The nanobody in this run covered an exposed strand, and the loops around it, on a bacterial lipoyl-binding domain-containing protein. All structures and changes in binding described here were computed by a model, and none was measured.

Target sequence: MSSAGQILVVVPDLGDSVTEATLTHWLAAVGTIVESGEAIAEVEAEKVNIEIPVDTRVRIDRHLVAEGDRVIIGAAIAEVTPVD

Starting nanobody: EVQLLESGGGLVQPGGSLRLSCAASGRISSSYSIGWFRQAPGKGREFVATILLKFGVKYYGDSVKGRFTISRDNSKNTAYLQMNSLRAEDTAVYYCAAAHSRYSIYVSSEYYDYWGQGTQVTVSS

The two are predicted to dock like this:
């Protein structure tokens, strides 16, 4: 089994019965390396913007959704590969 | 150090249900995810489901989506896998696993650091 596509970054619980958001901006391009805790995307729910970070140092392999797309809580938005 | 212990496996008829438990002890925190994998004889470990403890985000493998439900009880450091509408192909040893993760779903077993010993689920008429 290939390790590519084996780590999915997801939309976190945004609180208070929020069930969906809009992906407003990608902050990290495909192919870039981002550090642990850096945001890779911004979502908007009920006029609040929330940045979505990564857990570890990773390369962005794919964006799974486009800017402007609606996403539900828990949806996978990016595939990443750990580096180092 | 995290230690994991599965329970709840057994023999069940097709269409039946079982509930698996994964009790975690040691230094588990909301920064962990708890996942379930299964391994049928002669096959690799297949991703079943995971839950991110901090946010309660759940993710399911395609073969179990709609039939299995993962949940948690943080007061008891326990994750549960409710398995409904069981089929013969669900027969496997089920393992729980833990990884340090808040925002990511690891669908490959190689990214999980801690493992239980497994519990057998057999679906047979």
């Amino acid at each position: 089994m290939s390790s590519a596509g084996q780590i999915l970054v997801v939309v976190p619980d945004l609180g208070d019965s929020v069930t969906e958001a809009t992906l407003t901006h990608w902050l990290a391009a495909v192919g870039t390396i981002v550090e642990s805790g850096e945001a890779i995307a911004e979502v908007e729910a009920e006029k609040v913007n929330i940045e979505i970070p990564v857990d570890t140092r990773v390369r962005i392999d794919r964006h799974l959704v486009a800017e402007g797309d609606r996403v539900i809580i828990g949806a996978a938005i990016a595939e990443v590969t750990p580096v180092d | 150090e995290v230690q994991l212990l599965e329970s709840g496996g057994g023999l069940v008829q097709p269409g039946g249900s079982l509930r698996l438990s994964c009790a975690a002890s040691g230094r588990i925190s909301s920064s962990y995810s708890i996942g379930w994998f299964r391994q049928a004889p002669g096959k690799g470990r297949e991703f079943v489901a995971t839950i991110l403890l901090k946010f309660g985000v759940k993710y399911y493998g395609d073969s179990v989506k709609g039939r299995f439900t993962i949940s948690r009880d943080n007061s008891k450091n326990t994750a549960y896998l409710q398995m409904n509408s069981l089929r013969a192909e669900d027969t496997a040893v089920y393992y729980c696993a833990a990884a340090h993760s808040r925002y990511s779903i690891y669908v490959s077993s190689e990214y999980y650091d801690y493992w239980g010993q497994g519990t057998q689920v057999t679906v047979s008429s």

Numbering runs sequentially along each chain, without an antibody numbering scheme. In the starting model, the binder's CDR3 lay alongside the target strand, with Y103, I105 and V107 making backbone-to-backbone hydrogen bonds to target V10, L8 and Q6, much as strands pair in a sheet. The same binder loop also hydrogen-bonded to target D55. From CDR2, F55 rested against target P12 and D13, V57 against target G74, and Y59 against target L8.

Each trial mutated the binder and was compared with the best design so far, called the working design.

## Trial 1: S104A/V107E

With S104A/V107E in CDR3, the binder was predicted to fall far short of the starting design. S104 had hydrogen-bonded to target D55 through both backbone and side chain, while V107 had lain against target Q6. Alanine removed a hydroxyl, and glutamate put a charge in place of a nonpolar group. The model could not place the variant reliably, and either mutation could have been responsible.

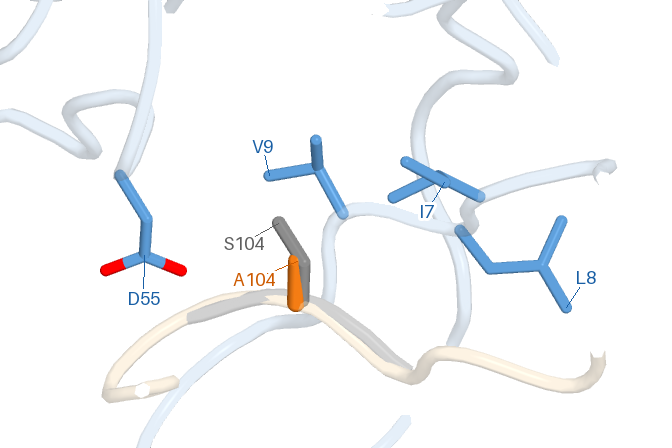
S104A near target I7, L8, V9 and D55, with the old side chain in gray, the new one in orange and target residues in blue. These views use one predicted model apiece and draw its polar contacts as dashes; the text follows the consensus of the predictions, so the two can differ.

## Trial 2: S108G

Judged against the working design, the S108G variant had a firmer predicted hold. Serine at this CDR3 position had leaned on target Q6, whereas glycine hydrogen-bonded to it through the backbone. Glycine is small and can adopt backbone angles that other residues disfavor, which may have let the loop settle closer. S108G was carried forward.

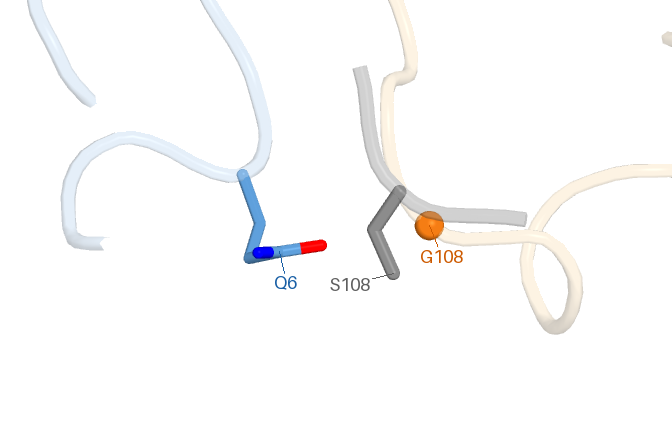
S108G beside target Q6.

## Trial 3: F55N/Y106R/Y111F

When F55N/Y106R/Y111F was modeled, the complex was greatly destabilized. Binder F55 had covered target P12 and D13, Y106 had touched target I7, and Y111 had met target I7 and P82. Aromatic rings suit such largely nonpolar partners, and two of these rings gave way to polar or charged groups. No dependable binding arrangement emerged, so the individual effects remained unknown.

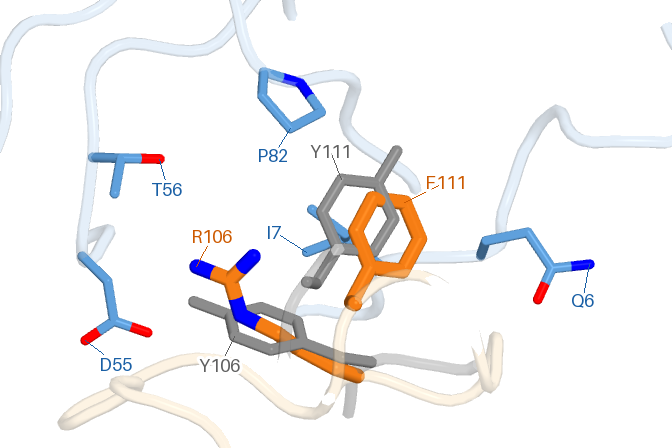
Y106R and Y111F with target Q6, I7, D55, T56 and P82.

## Trial 4: L52I/R102A/S104Y

The binder carrying L52I/R102A/S104Y was predicted to perform far worse than the working design. L52, in CDR2, had only grazed target V10, and R102 had bonded to target D55 through its backbone, which alanine retains. Tyrosine at 104 may have been too bulky for the serine's place beside D55, but the variant's position was too uncertain to confirm this.

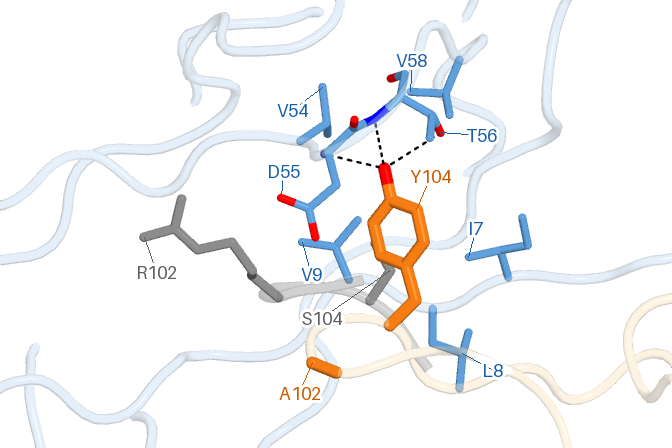
R102A and S104Y near target I7 to V9 and V54 to T56.

## Trial 5: S104V/G108S

The computed grip of S104V/G108S was much looser than that of the working design. Restoring S108 made this simply the starting binder plus S104V, yet it lacked the start's well-defined interface. That pointed to position 104, where valine is branched and has no hydroxyl to offer target D55.

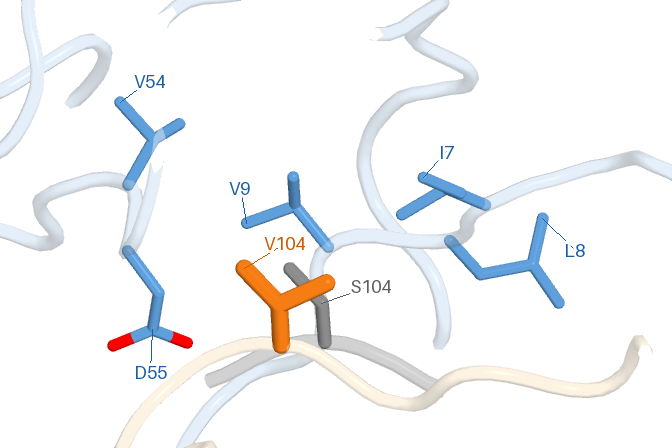
S104V with target I7, L8, V9, V54 and D55.

## Trial 6: Y59I/G108H/Y111V

Modeling Y59I/G108H/Y111V gave a far less stable complex. The mutations shrank the side chains that had met target L8 (binder Y59) and target I7 and P82 (binder Y111), while adding a ring where glycine had approached target Q6. Lost packing and crowding were both plausible, but the model settled on no clear arrangement.

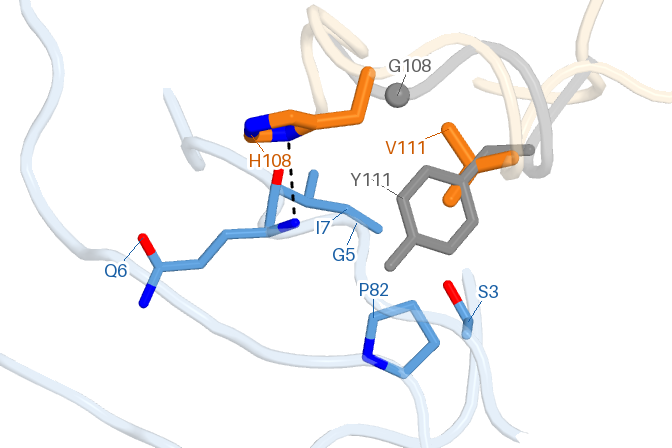
G108H and Y111V near target S3, G5, Q6, I7 and P82.

## Trial 7: Y106G

With Y106G in place, the binder was expected to underperform the working design. The tyrosine's contact with target I7 disappeared, and glycine merely brushed target Q6. Binder G108 also lost its hydrogen bond to Q6, and Y111 came away from target P82. The ring therefore seemed both to cover I7 and to steady this part of CDR3.

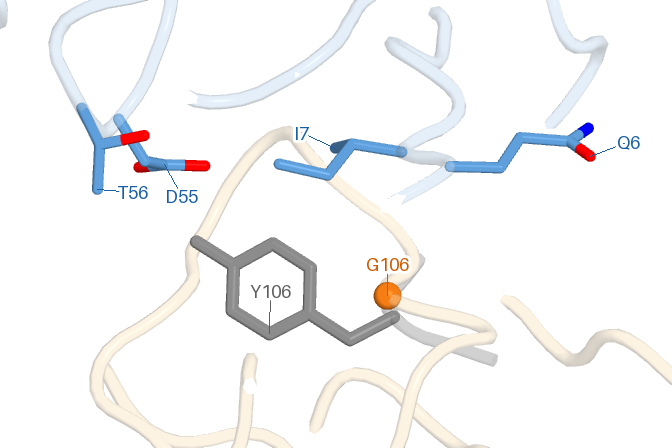
Y106G with target Q6, I7, D55 and T56.

## Trial 8: L52S/F55M/S101F

Compared with the working design, L52S/F55M/S101F had a much weaker predicted hold. In CDR2, a polar serine replaced the leucine near target V10, and a flexible methionine replaced the ring over target P12 and D13. In CDR3, bulky phenylalanine replaced a serine that had hydrogen-bonded to target D55. The variant could not be docked with any certainty, leaving the cause unresolved.

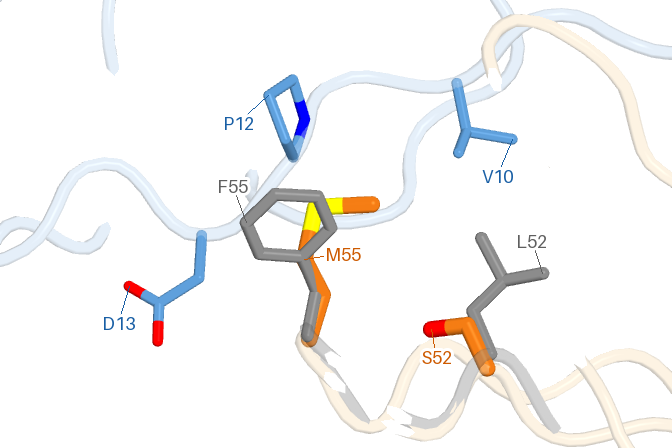
L52S and F55M near target V10, P12 and D13, with the variant laid onto the earlier design's pose.

## Trial 9: R102Q

When R102Q was modeled, the complex was stabilized. Arginine might look like the natural partner for the acidic target D55, but its hydrogen bond had come from the backbone, and glutamine kept that bond. The unchanged contacts did not explain the gain, although they suggested that a positive charge was unnecessary here. R102Q joined the working design.

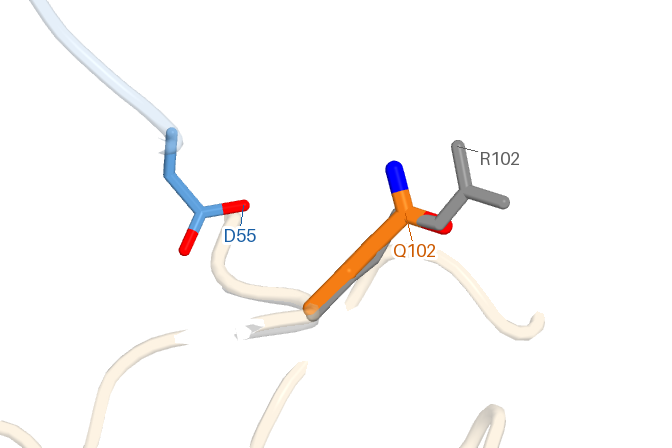
R102Q beside target D55.

## Trial 10: G108P

With G108P, the binder was predicted to bind less well than the working design. By now, G108 lay only lightly against target G5 and Q6. Proline pressed more fully against both, but binder S101 lost its hydrogen bond to target D55. Proline's rigid backbone may have shifted the loop, illustrating that closer local contact need not help the whole interface.

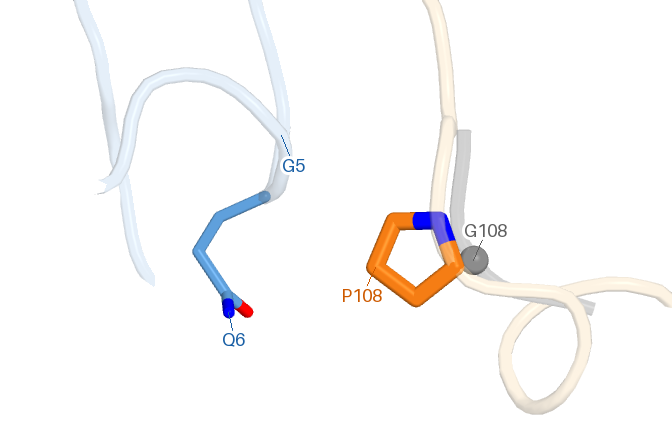
G108P with target G5 and Q6.

## Trial 11: Y103F

The Y103F variant's predicted hold was looser than the working design's. Phenylalanine preserved the backbone hydrogen bonds to target V10 and D55, and its ring still sat against target P12, P53 and D55. Only the hydroxyl was missing. It evidently mattered to the model, though the contacts did not show why.

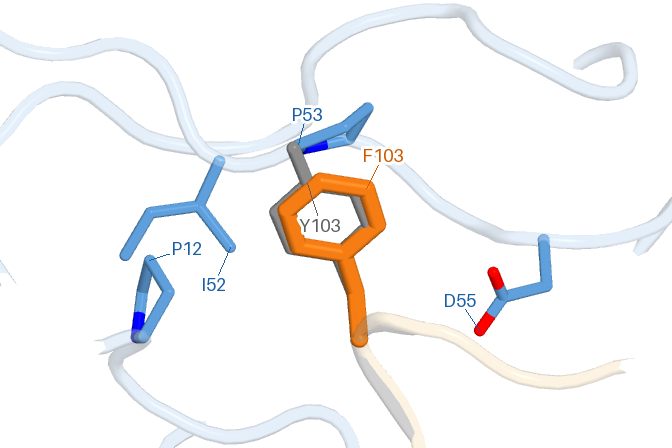
Y103F among target P12, I52, P53 and D55.

## Trial 12: Y59N/Y103F

In the model, Y59N/Y103F strongly destabilized the complex. F103 again kept the tyrosine's contacts, but N59 made no lasting contact where Y59 had covered target L8. Since Y103F alone had cost less, the extra loss probably came from putting a short, polar side chain opposite that leucine.

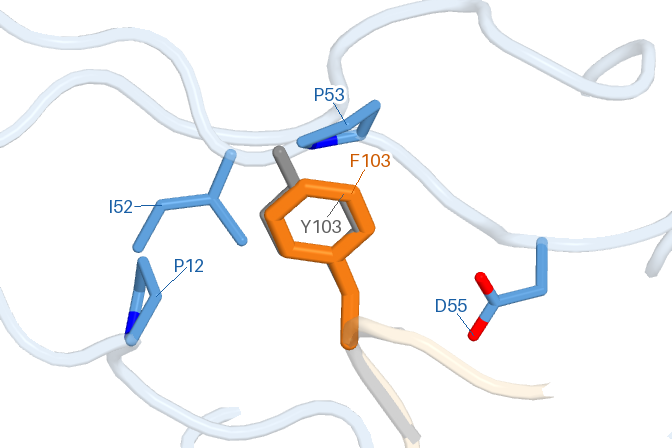
Y103F with target P12, I52, P53 and D55.

## Trial 13: S33A/S101A

With S33A/S101A in place, the binder was predicted to outbind the working design. Position 33, in CDR1, had no steady contact with the target before or after. A101 gave up the serine's hydrogen bond and only skimmed target D55, while binder V57 gained contact with target V10. A small repositioning may have outweighed the lost bond, but neither mutation could be credited alone. Both were kept.

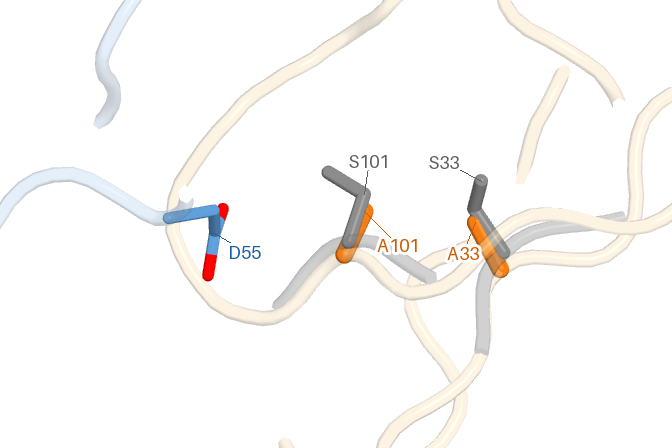
S33A and S101A, shown with target D55.

## Trial 14: S29D/S31G

Judged against the working design, the computed hold of S29D/S31G was neither noticeably firmer nor looser. Both CDR1 positions stayed clear of the target, which probably explained why the added charge and flexibility had so little effect. The working design was left unchanged.

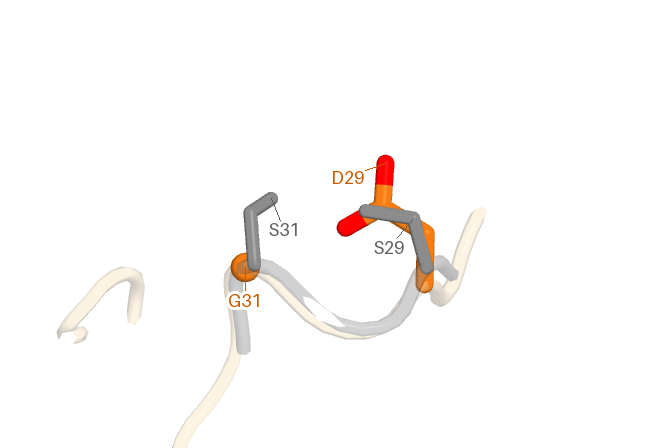
S29D and S31G, with no target residue close enough to be drawn.

## Trial 15: Y103H/G108N

When Y103H/G108N was modeled, the complex was sharply destabilized. H103 kept the backbone hydrogen bonds and still met target P12 and P53, but its smaller ring no longer lay against target D55. N108 leaned on target G5 and lost glycine's light touch on Q6. Either change may have disturbed the fit of CDR3.

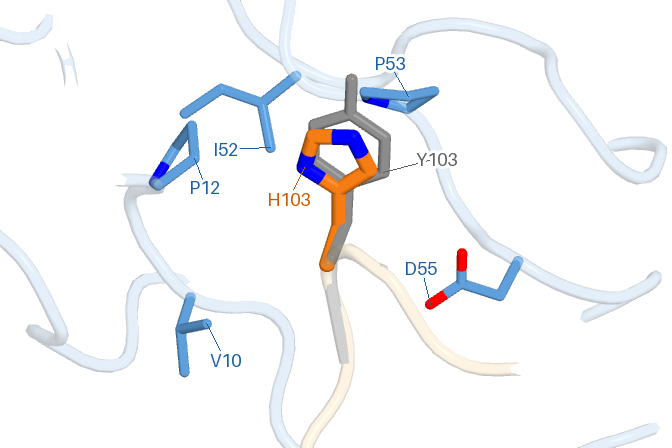
Y103H near target V10, P12, I52, P53 and D55.

## Trial 16: L52Y/Y103H/E110P

The binder bearing L52Y/Y103H/E110P was expected to trail the working design by a wide margin. Besides shrinking the ring at 103, it added bulk near target V10 and replaced E110, whose side chain had hydrogen-bonded to the backbone of target G5. Proline cannot make that bond. With no trustworthy placement of the variant, these effects could not be separated.

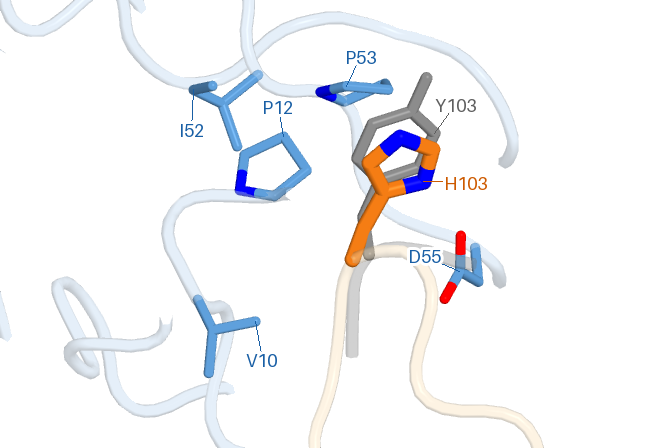
Y103H with target V10, P12, I52, P53 and D55.

## Trial 17: G108N/E110T

Relative to the working design, G108N/E110T had a weaker predicted grip. N108 only grazed target A4 and G5, and the shorter T110 lost glutamate's hydrogen bond to the G5 backbone. Binder V107 also lost its backbone pairing with target Q6, suggesting that together the mutations had frayed this end of the paired strands.

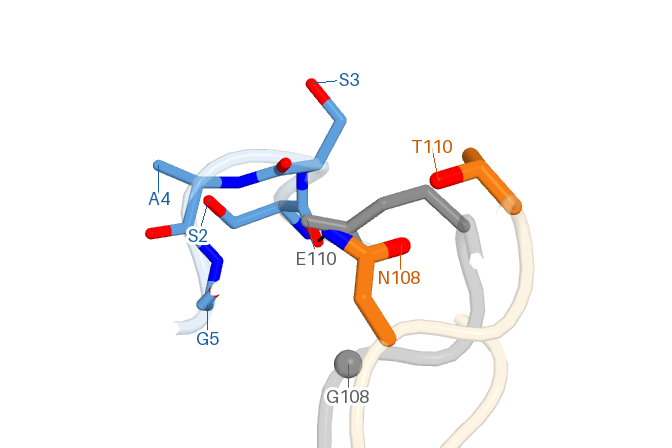
G108N and E110T beside target S2, S3, A4 and G5.

## Trial 18: Y103I/V107T

Modeled with Y103I/V107T, the complex became much less stable. I103 still touched target P12 and P53, but its side chain no longer rested on D55. T107 exchanged valine's packing against target Q6 for a hydrogen bond to that residue's backbone. The main-chain bonds of both binder positions survived, so strand pairing alone seemed insufficient without suitable side chains.

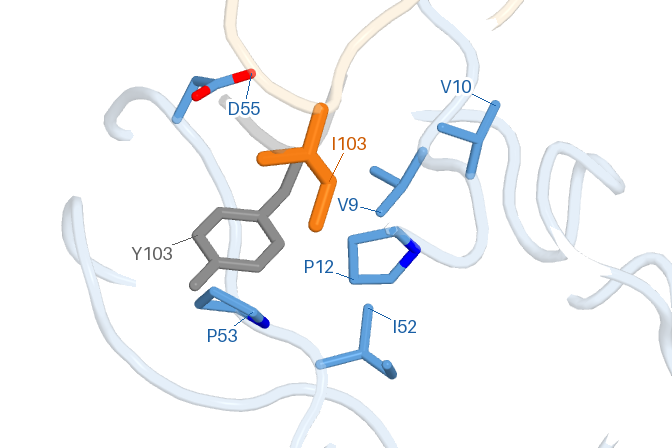
Y103I near target V9, V10, P12, I52, P53 and D55.

## Trial 19: S29D/S31G/A99L

With S29D/S31G/A99L in place, the binder was predicted to improve on the working design. None of these positions made steady contact with the target, before or after. Because S29D/S31G had been about neutral in trial 14, the gain probably depended on A99L, alone or with that pair. Leucine might have supported the base of CDR3, but the contacts offered no explanation. All three mutations were kept.

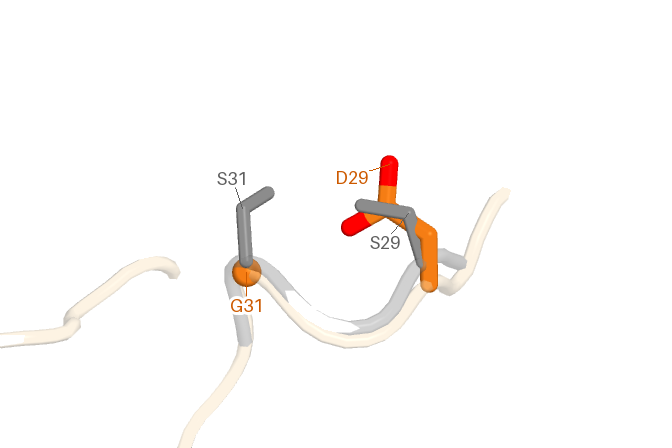
S29D and S31G, with no target residue near enough to appear.

## The resulting design

The best design overall came from trial 19 and carried S29D/S31G/S33A/A99L/S101A/R102Q/S108G. Its predicted binding was far better than that of the start, and the model was confident of its interface.

Final nanobody: EVQLLESGGGLVQPGGSLRLSCAASGRIDSGYAIGWFRQAPGKGREFVATILLKFGVKYYGDSVKGRFTISRDNSKNTAYLQMNSLRAEDTAVYYCAALHAQYSIYVGSEYYDYWGQGTQVTVSS

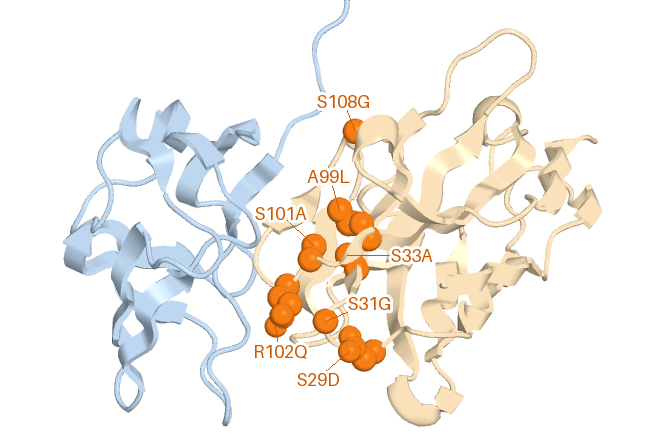
The whole final complex, with the target in pale blue, the binder in pale orange and side chains that differ from the start as orange spheres.

## What the target wanted from a binder

The predictions favored a CDR3 that paired through binder positions 103, 105 and 107 with target V10, L8 and Q6, and whose backbone at 102 to 104 hydrogen-bonded to target D55. Serine suited position 104, plausibly because it is small and offers D55 a hydroxyl. Tyrosine suited 103, against target P12 and P53, where even phenylalanine fell short. Glutamine was preferred to arginine at 102, and the serine hydrogen bond at 101 was dispensable, at least alongside S33A.

Around this core, the favored designs covered nonpolar target residues with aromatic rings: binder Y106 on I7, Y59 on L8, Y111 on I7 and P82, and F55 on P12. Binder V57 lay against target V10, P12 and G74. Near the target's N-terminus, the predictions favored glycine at binder 108, with V107 against target Q6 and both E110 and Y111 bonded to the backbone of target G5. Support for F55, V107, E110 and Y111 was less direct, since they were only ever mutated in combinations, and V57 and I105 were never varied.

The predictions argued against replacing S104 or Y103, removing the rings at 59 or 106, and enlarging or stiffening position 108. The gains came from the edges of the interface and from positions behind it, with the paired strand left intact.